Biochemist: Which surface does this minibinder cover on its target, a HicB family antitoxin from a type II toxin-antitoxin system of Alphaproteobacteria?

The target is: MNSTYHINLFWSDEEQAWVADIPDLEPCTTFGSTRAEALSKAEELIDLWLESARANGDPIPEPRYRPAIYAFRAA

The 75-residue starting binder is: SRRLRRVRIYAHQAASYARSGHPGLFKQIFKYFREAFEDLLAREPPEIRAEARRILEALKRLARETFPDAEELLQ

Structural biologist: Its first helix lies along the target's strands and an acidic loop, while its second lies against a target helix. Every structure and outcome here is a computed prediction, so real binding may differ.

Biochemist: With that design as the baseline, what comes of glutamate in place of Gly24 and leucine in place of Gln28, in the binder's second helix?

Structural biologist: This mutant scores above the start and becomes the baseline. Glu24 rests against the target's Leu48, which glycine only grazes. Leu28 keeps glutamine's contacts with target Leu45 and Leu48 and adds Glu44. Better coverage of this nonpolar patch may help, though neither replacement can be credited alone.

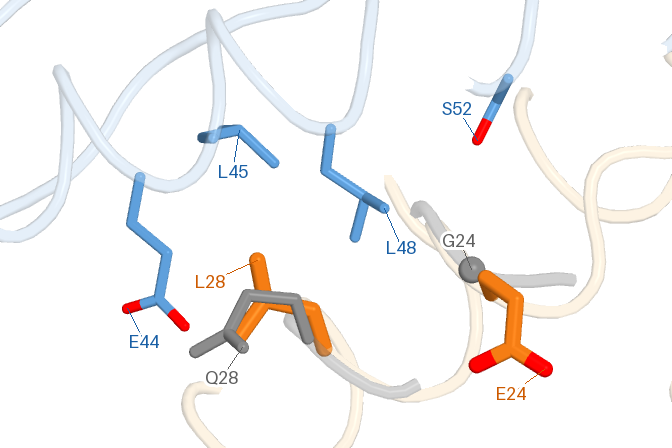
Leucine in place of Gln28 and glutamate in place of Gly24, old side chains gray and new orange, with target Glu44, Leu45 and Leu48 in blue. Here and below, any dashes link polar atoms that lie close in one sampled model; the text counts only contacts that most of the models share.

Biochemist: And asparagine in place of Leu25, in the same helix?

Structural biologist: It scores far below the baseline. Leucine nestles against the target's Leu48, Trp49 and Ser52, whereas asparagine reaches only Leu48. A small polar amide probably suits this largely hydrophobic site poorly.

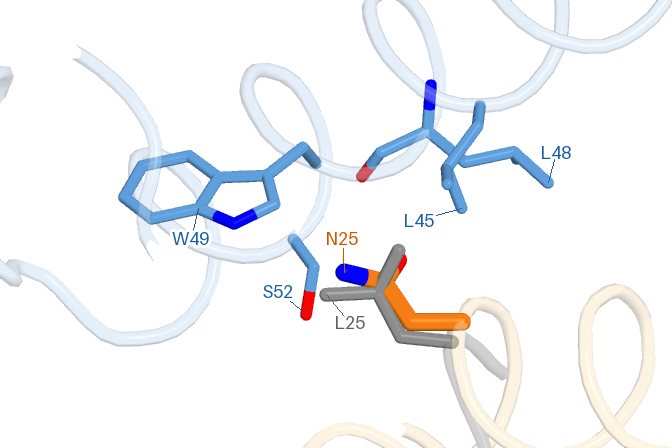
Asparagine in place of Leu25, with target Leu48, Trp49 and Ser52.

Biochemist: What about phenylalanine in place of Arg5, in the first helix, with aspartate in place of Glu24?

Structural biologist: The calculation disfavors the pair. Phe5 still touches target Glu15 but cannot form arginine's salt bridge, and the binder's Arg6 loses its bridge there too. Asp24 stays against target Leu48, so lost charge pairing is the likelier cause.

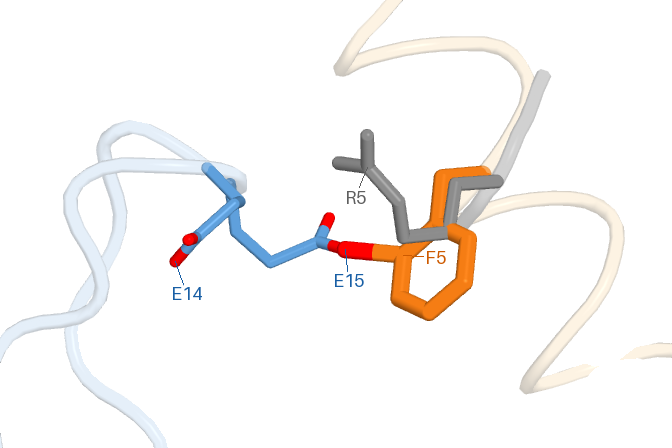
Phenylalanine in place of Arg5, beside target Glu14 and Glu15.

Biochemist: How does asparagine fare in place of Gln13, further along the first helix?

Structural biologist: It is strongly disfavored. Glutamine hydrogen-bonds to the backbone of target Cys28 and Thr29. Asparagine, one carbon shorter, keeps only the contact with target Pro27, its amide apparently unable to reach the strand.

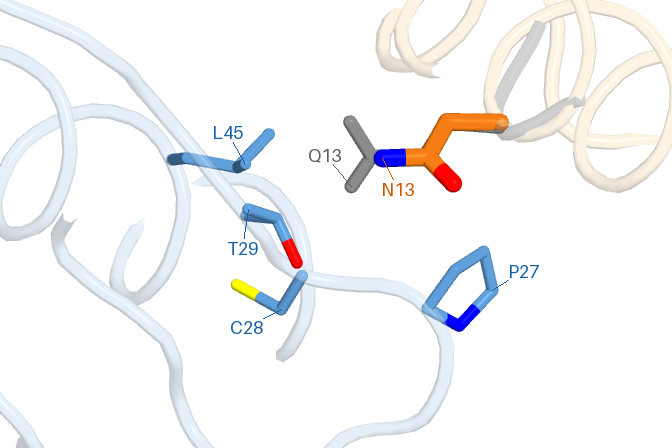
Asparagine in place of Gln13, with target Pro27, Cys28 and Thr29.

Biochemist: And tyrosine in place of Gln13?

Structural biologist: That also scores far below the baseline. Tyrosine touches target Pro27 and hydrogen-bonds to Thr29, but glutamine's backbone bonds disappear and contacts shift around the binder's loop. The strand seems to need glutamine's particular geometry.

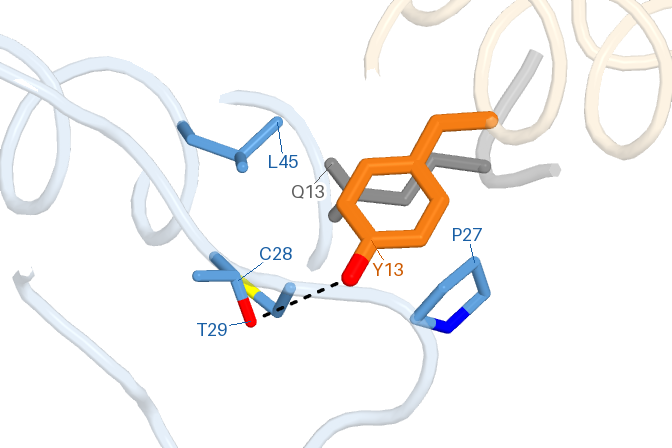
Tyrosine in place of Gln13, with target Pro27, Cys28 and Thr29.

Biochemist: What does phenylalanine do in place of Arg6, in the first helix?

Structural biologist: The calculation heavily disfavors it. Arginine makes a salt bridge and a backbone hydrogen bond with target Glu15. The ring makes neither, lying against target Glu15, Ala17 and Phe31. Its rigid bulk may fit badly, but the contacts don't settle the cause.

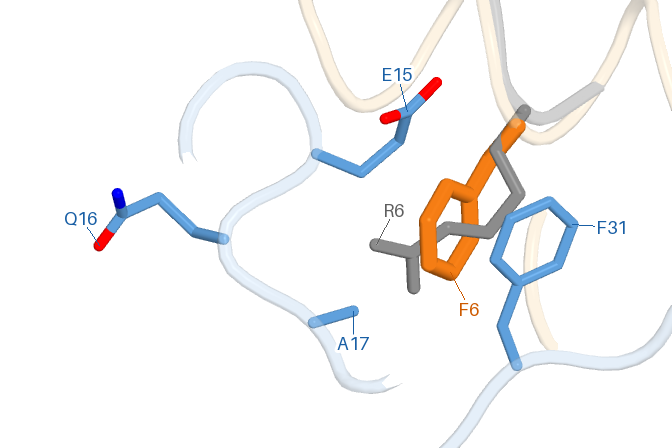
Phenylalanine in place of Arg6, near target Glu15, Ala17 and Phe31.

Biochemist: What about tyrosine in place of Leu25?

Structural biologist: This mutant scores far below the baseline. It has no reliable predicted placement, so its contacts are unknown. Tyrosine may be too large for leucine's space beside target Leu48, Trp49 and Ser52.

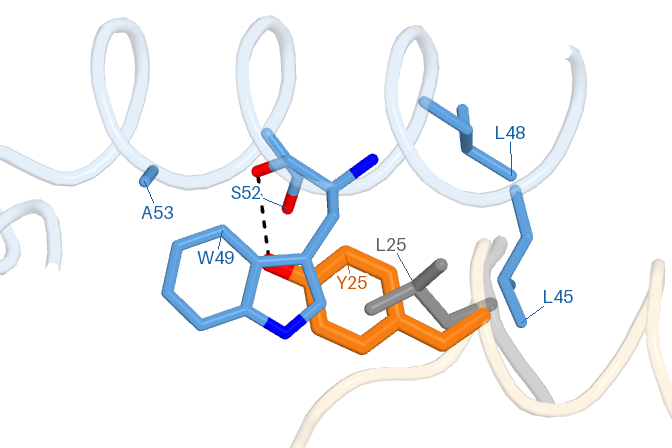
Tyrosine in place of Leu25, with target Leu48, Trp49 and Ser52.

Biochemist: And phenylalanine in place of Tyr32, in the second helix?

Structural biologist: The calculation favors it, making it the new baseline. Removing the hydroxyl gives up a hydrogen bond to target Glu44, while the ring stays against Lys41 and picks up Thr30. Snugger packing plausibly outweighs that bond.

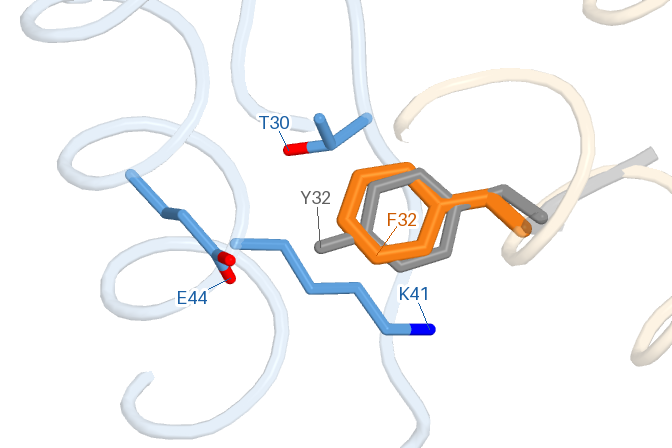
Phenylalanine in place of Tyr32, among target Thr30, Lys41 and Glu44.

Biochemist: How about valine in place of Ser16, in the first helix?

Structural biologist: It scores about level with the baseline, so serine stays. Both side chains touch target Pro27, and valine's extra nonpolar surface finds no new partner.

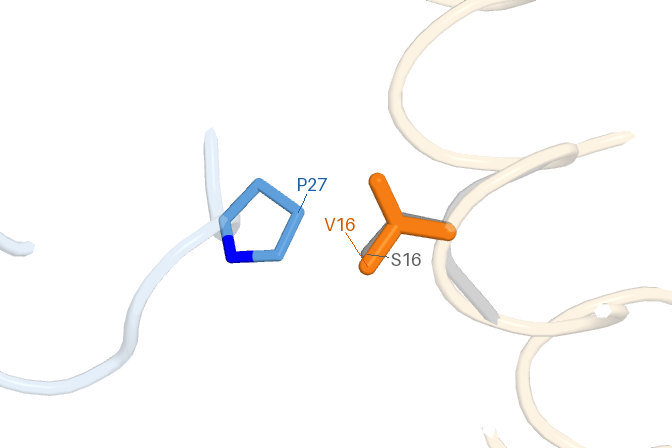
Valine in place of Ser16, beside target Pro27.

Biochemist: What happens with methionine in place of Leu25 and arginine in place of Lys31, both in the second helix?

Structural biologist: Together they are strongly disfavored. Methionine keeps leucine's partners, and arginine forms a salt bridge with target Glu44, which lysine hardly reaches. Elsewhere, binder Ile29 gains target Leu45 as binder Tyr17 loses it, and binder His22 slips off target Ser52 and Asn56. That rearrangement may be the cost, but either replacement could be responsible.

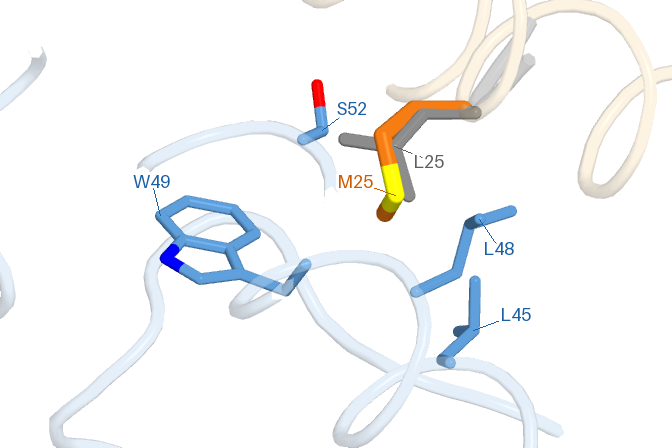
Methionine in place of Leu25, with target Leu48, Trp49 and Ser52.

Biochemist: And glycine in place of Arg2, where the first helix begins?

Structural biologist: It scores above the baseline and is carried forward. Arginine lies against target Glu15 and Gln16, while glycine only brushes Glu14 and Glu15. However, the binder's Arg6 gains contacts with target Glu15 and Ala17 and a hydrogen bond to the Gln16 backbone. Removing one long side chain may let its neighbor settle in.

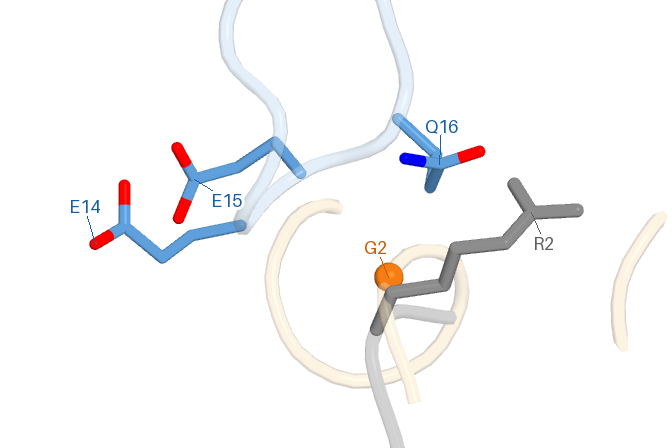
Glycine in place of Arg2, near target Glu14, Glu15 and Gln16.

Biochemist: What of phenylalanine in place of Tyr17, in the first helix, with proline in place of Lys31?

Structural biologist: That mutant scores far below the baseline. The ring still meets target Pro27, Leu45 and Trp49 but loses tyrosine's hydrogen bond to the Pro27 backbone. Proline makes no lasting target contact and tends to break helices. Either effect could matter.

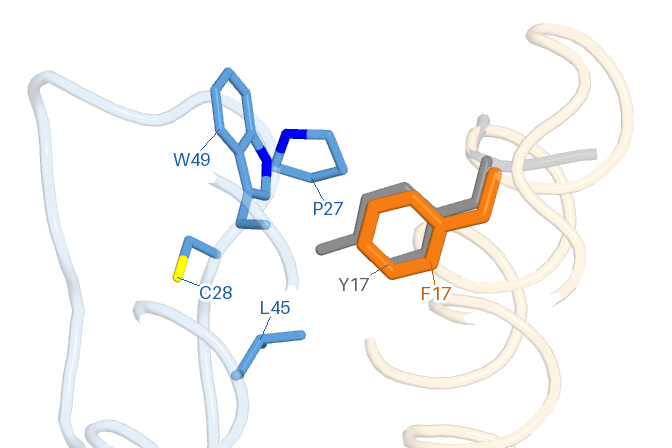
Phenylalanine in place of Tyr17, with target Pro27, Leu45 and Trp49.

Biochemist: And aspartate in place of Lys31?

Structural biologist: The calculation is essentially indifferent, and lysine stays. It only skims target Glu44, and aspartate has no consistent partner, suggesting that charge here matters little.

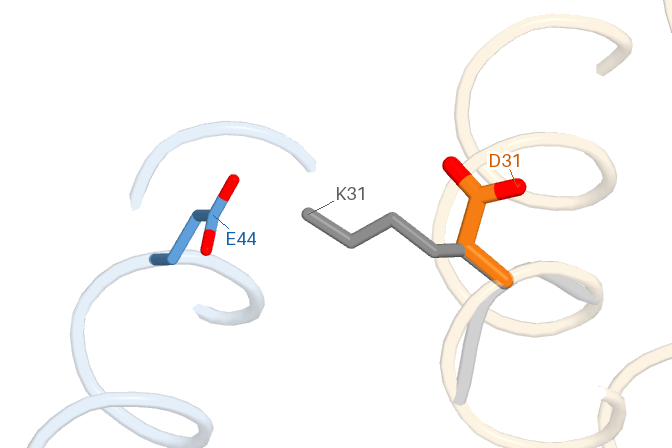
Aspartate in place of Lys31, near target Glu44.

Biochemist: How does isoleucine do in place of Arg6?

Structural biologist: It roughly ties with the baseline, which keeps arginine. Isoleucine touches target Glu15 and Phe31 without arginine's backbone bonds to Glu15 and Gln16, so those look dispensable. Phenylalanine's problem may therefore be shape, although that mutant comes from a baseline still carrying Arg2.

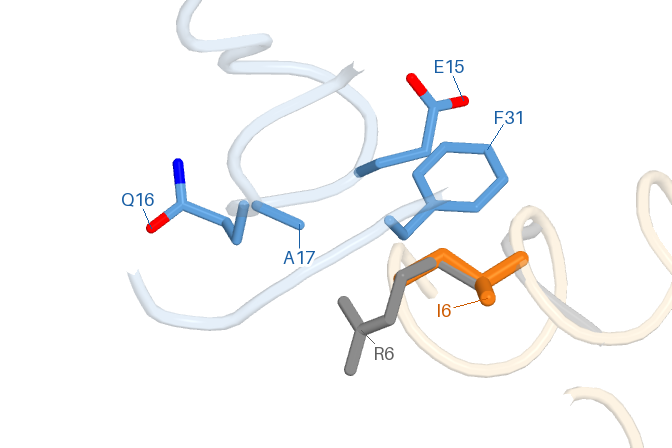
Isoleucine in place of Arg6, with target Glu15, Gln16 and Phe31.

Biochemist: What about leucine in place of Tyr17, with tyrosine in place of His22 in the binder's loop?

Structural biologist: The pair scores below the baseline. Tyr22 preserves histidine's contacts with target Ser52, Asn56 and Asp58. Leu17 holds none of tyrosine's contacts, and binder Ser16 loses target Pro27. That points toward position 17 without isolating it.

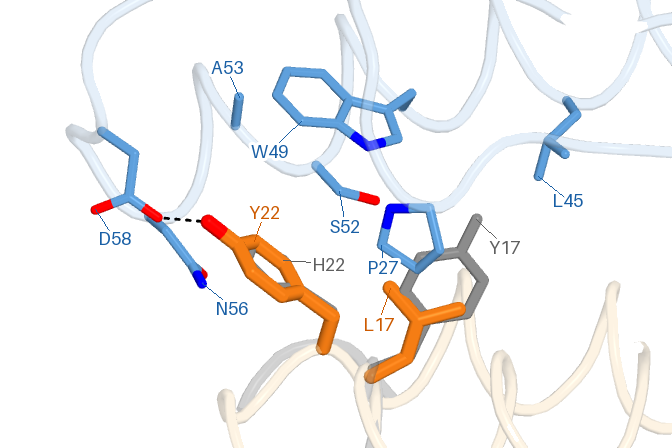
Tyrosine in place of His22 and leucine in place of Tyr17, with target Pro27, Trp49, Asn56 and Asp58.

Biochemist: And arginine in place of Ile29 with leucine in place of Glu35, in the second helix?

Structural biologist: They are heavily disfavored, and the prediction offers no trustworthy arrangement of the complex. In the baseline, Ile29 lightly touches target Thr29 and Leu45, and Glu35 forms a salt bridge with target Lys41. Burying a charge or losing that bridge could each hurt.

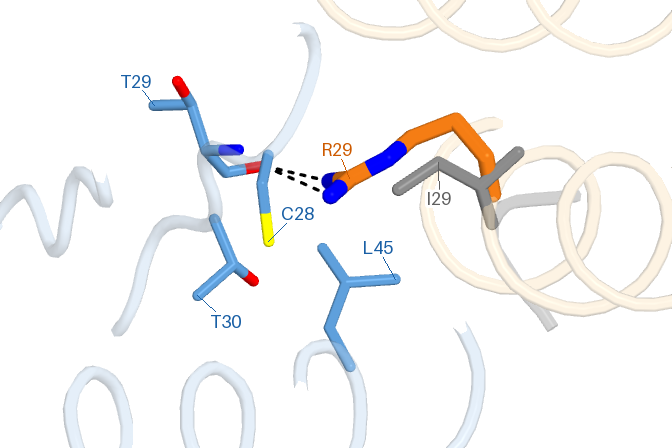
Arginine in place of Ile29, with target Thr29 and Leu45.

Biochemist: What does glutamine do in place of Leu25?

Structural biologist: It scores below the baseline. Of leucine's target partners it retains only Leu48, and binder His22 loses target Ser52, Asn56 and Asp58. A polar residue here seems able to unsettle the neighboring loop too.

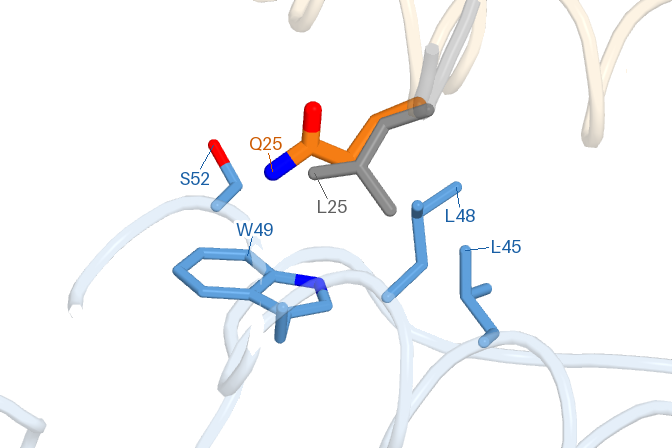
Glutamine in place of Leu25, with target Leu48, Trp49 and Ser52.

Biochemist: And glutamate in place of Tyr17?

Structural biologist: The calculation strongly disfavors this replacement. Tyrosine's packing and its bond to the target's Pro27 backbone give way to a faint touch on Trp49, and binder His22 loses target Ser52 and Asn56. A carboxylate is presumably a poor match for this nonpolar surface.

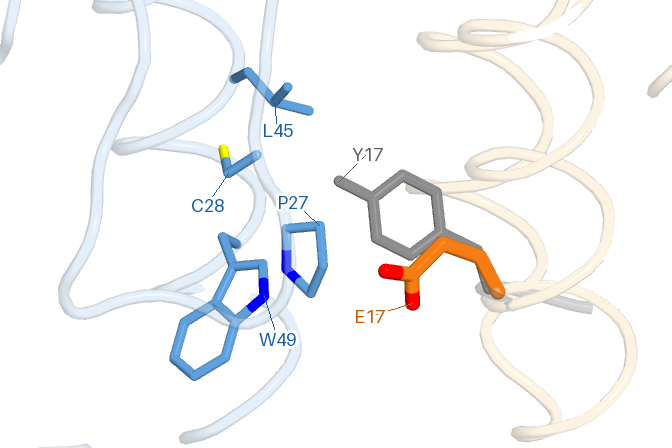
Glutamate in place of Tyr17, with target Pro27, Leu45 and Trp49.

Biochemist: Which design comes out best overall?

Structural biologist: The one carrying Gly2, Glu24, Leu28 and Phe32. It scores far above the start, with a confidently predicted interface.

Its sequence is: SGRLRRVRIYAHQAASYARSGHPELFKLIFKFFREAFEDLLAREPPEIRAEARRILEALKRLARETFPDAEELLQ

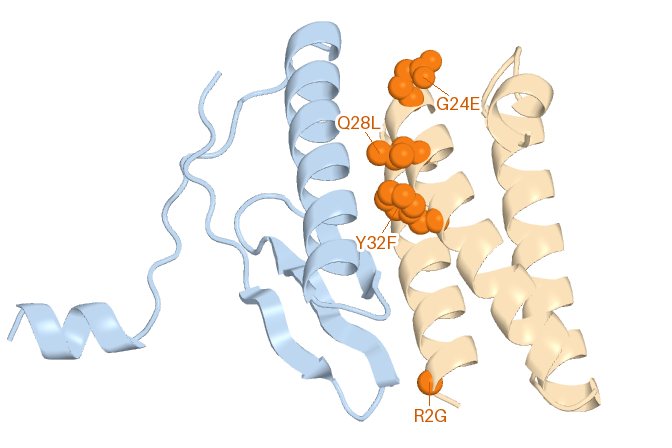
The final complex, target pale blue and binder pale orange, with side chains that differ from the start as orange spheres.

Biochemist: So what does this target want from a binder?

Structural biologist: The predictions favor hydrogen bonds to its backbone alongside closely fitted nonpolar packing. In the binder's first helix, that means glutamine at 13 reaching target Cys28 and Thr29, and tyrosine at 17 spanning Pro27, Leu45 and Trp49. Binder Ile9 and Tyr10, never varied, cover target Phe31, while Arg5 pairs with target Glu15. Position 6 accepts arginine or isoleucine, and glycine is preferred to arginine at 2.

Along the target helix, the favored binder has leucine at 25, Glu24 together with Leu28, and phenylalanine at 32. At either end, its His22 bonds to target Asp58 and its Glu35 pairs with target Lys41. Valine at 16 and aspartate at 31 are tolerated.

The predictions argue against shortening or enlarging Gln13, polar amides or tyrosine at 25, glutamate at 17 and phenylalanine at 6. Methionine at 25, arginine at 29 and proline at 31 are also suspect, though each appears only alongside another replacement.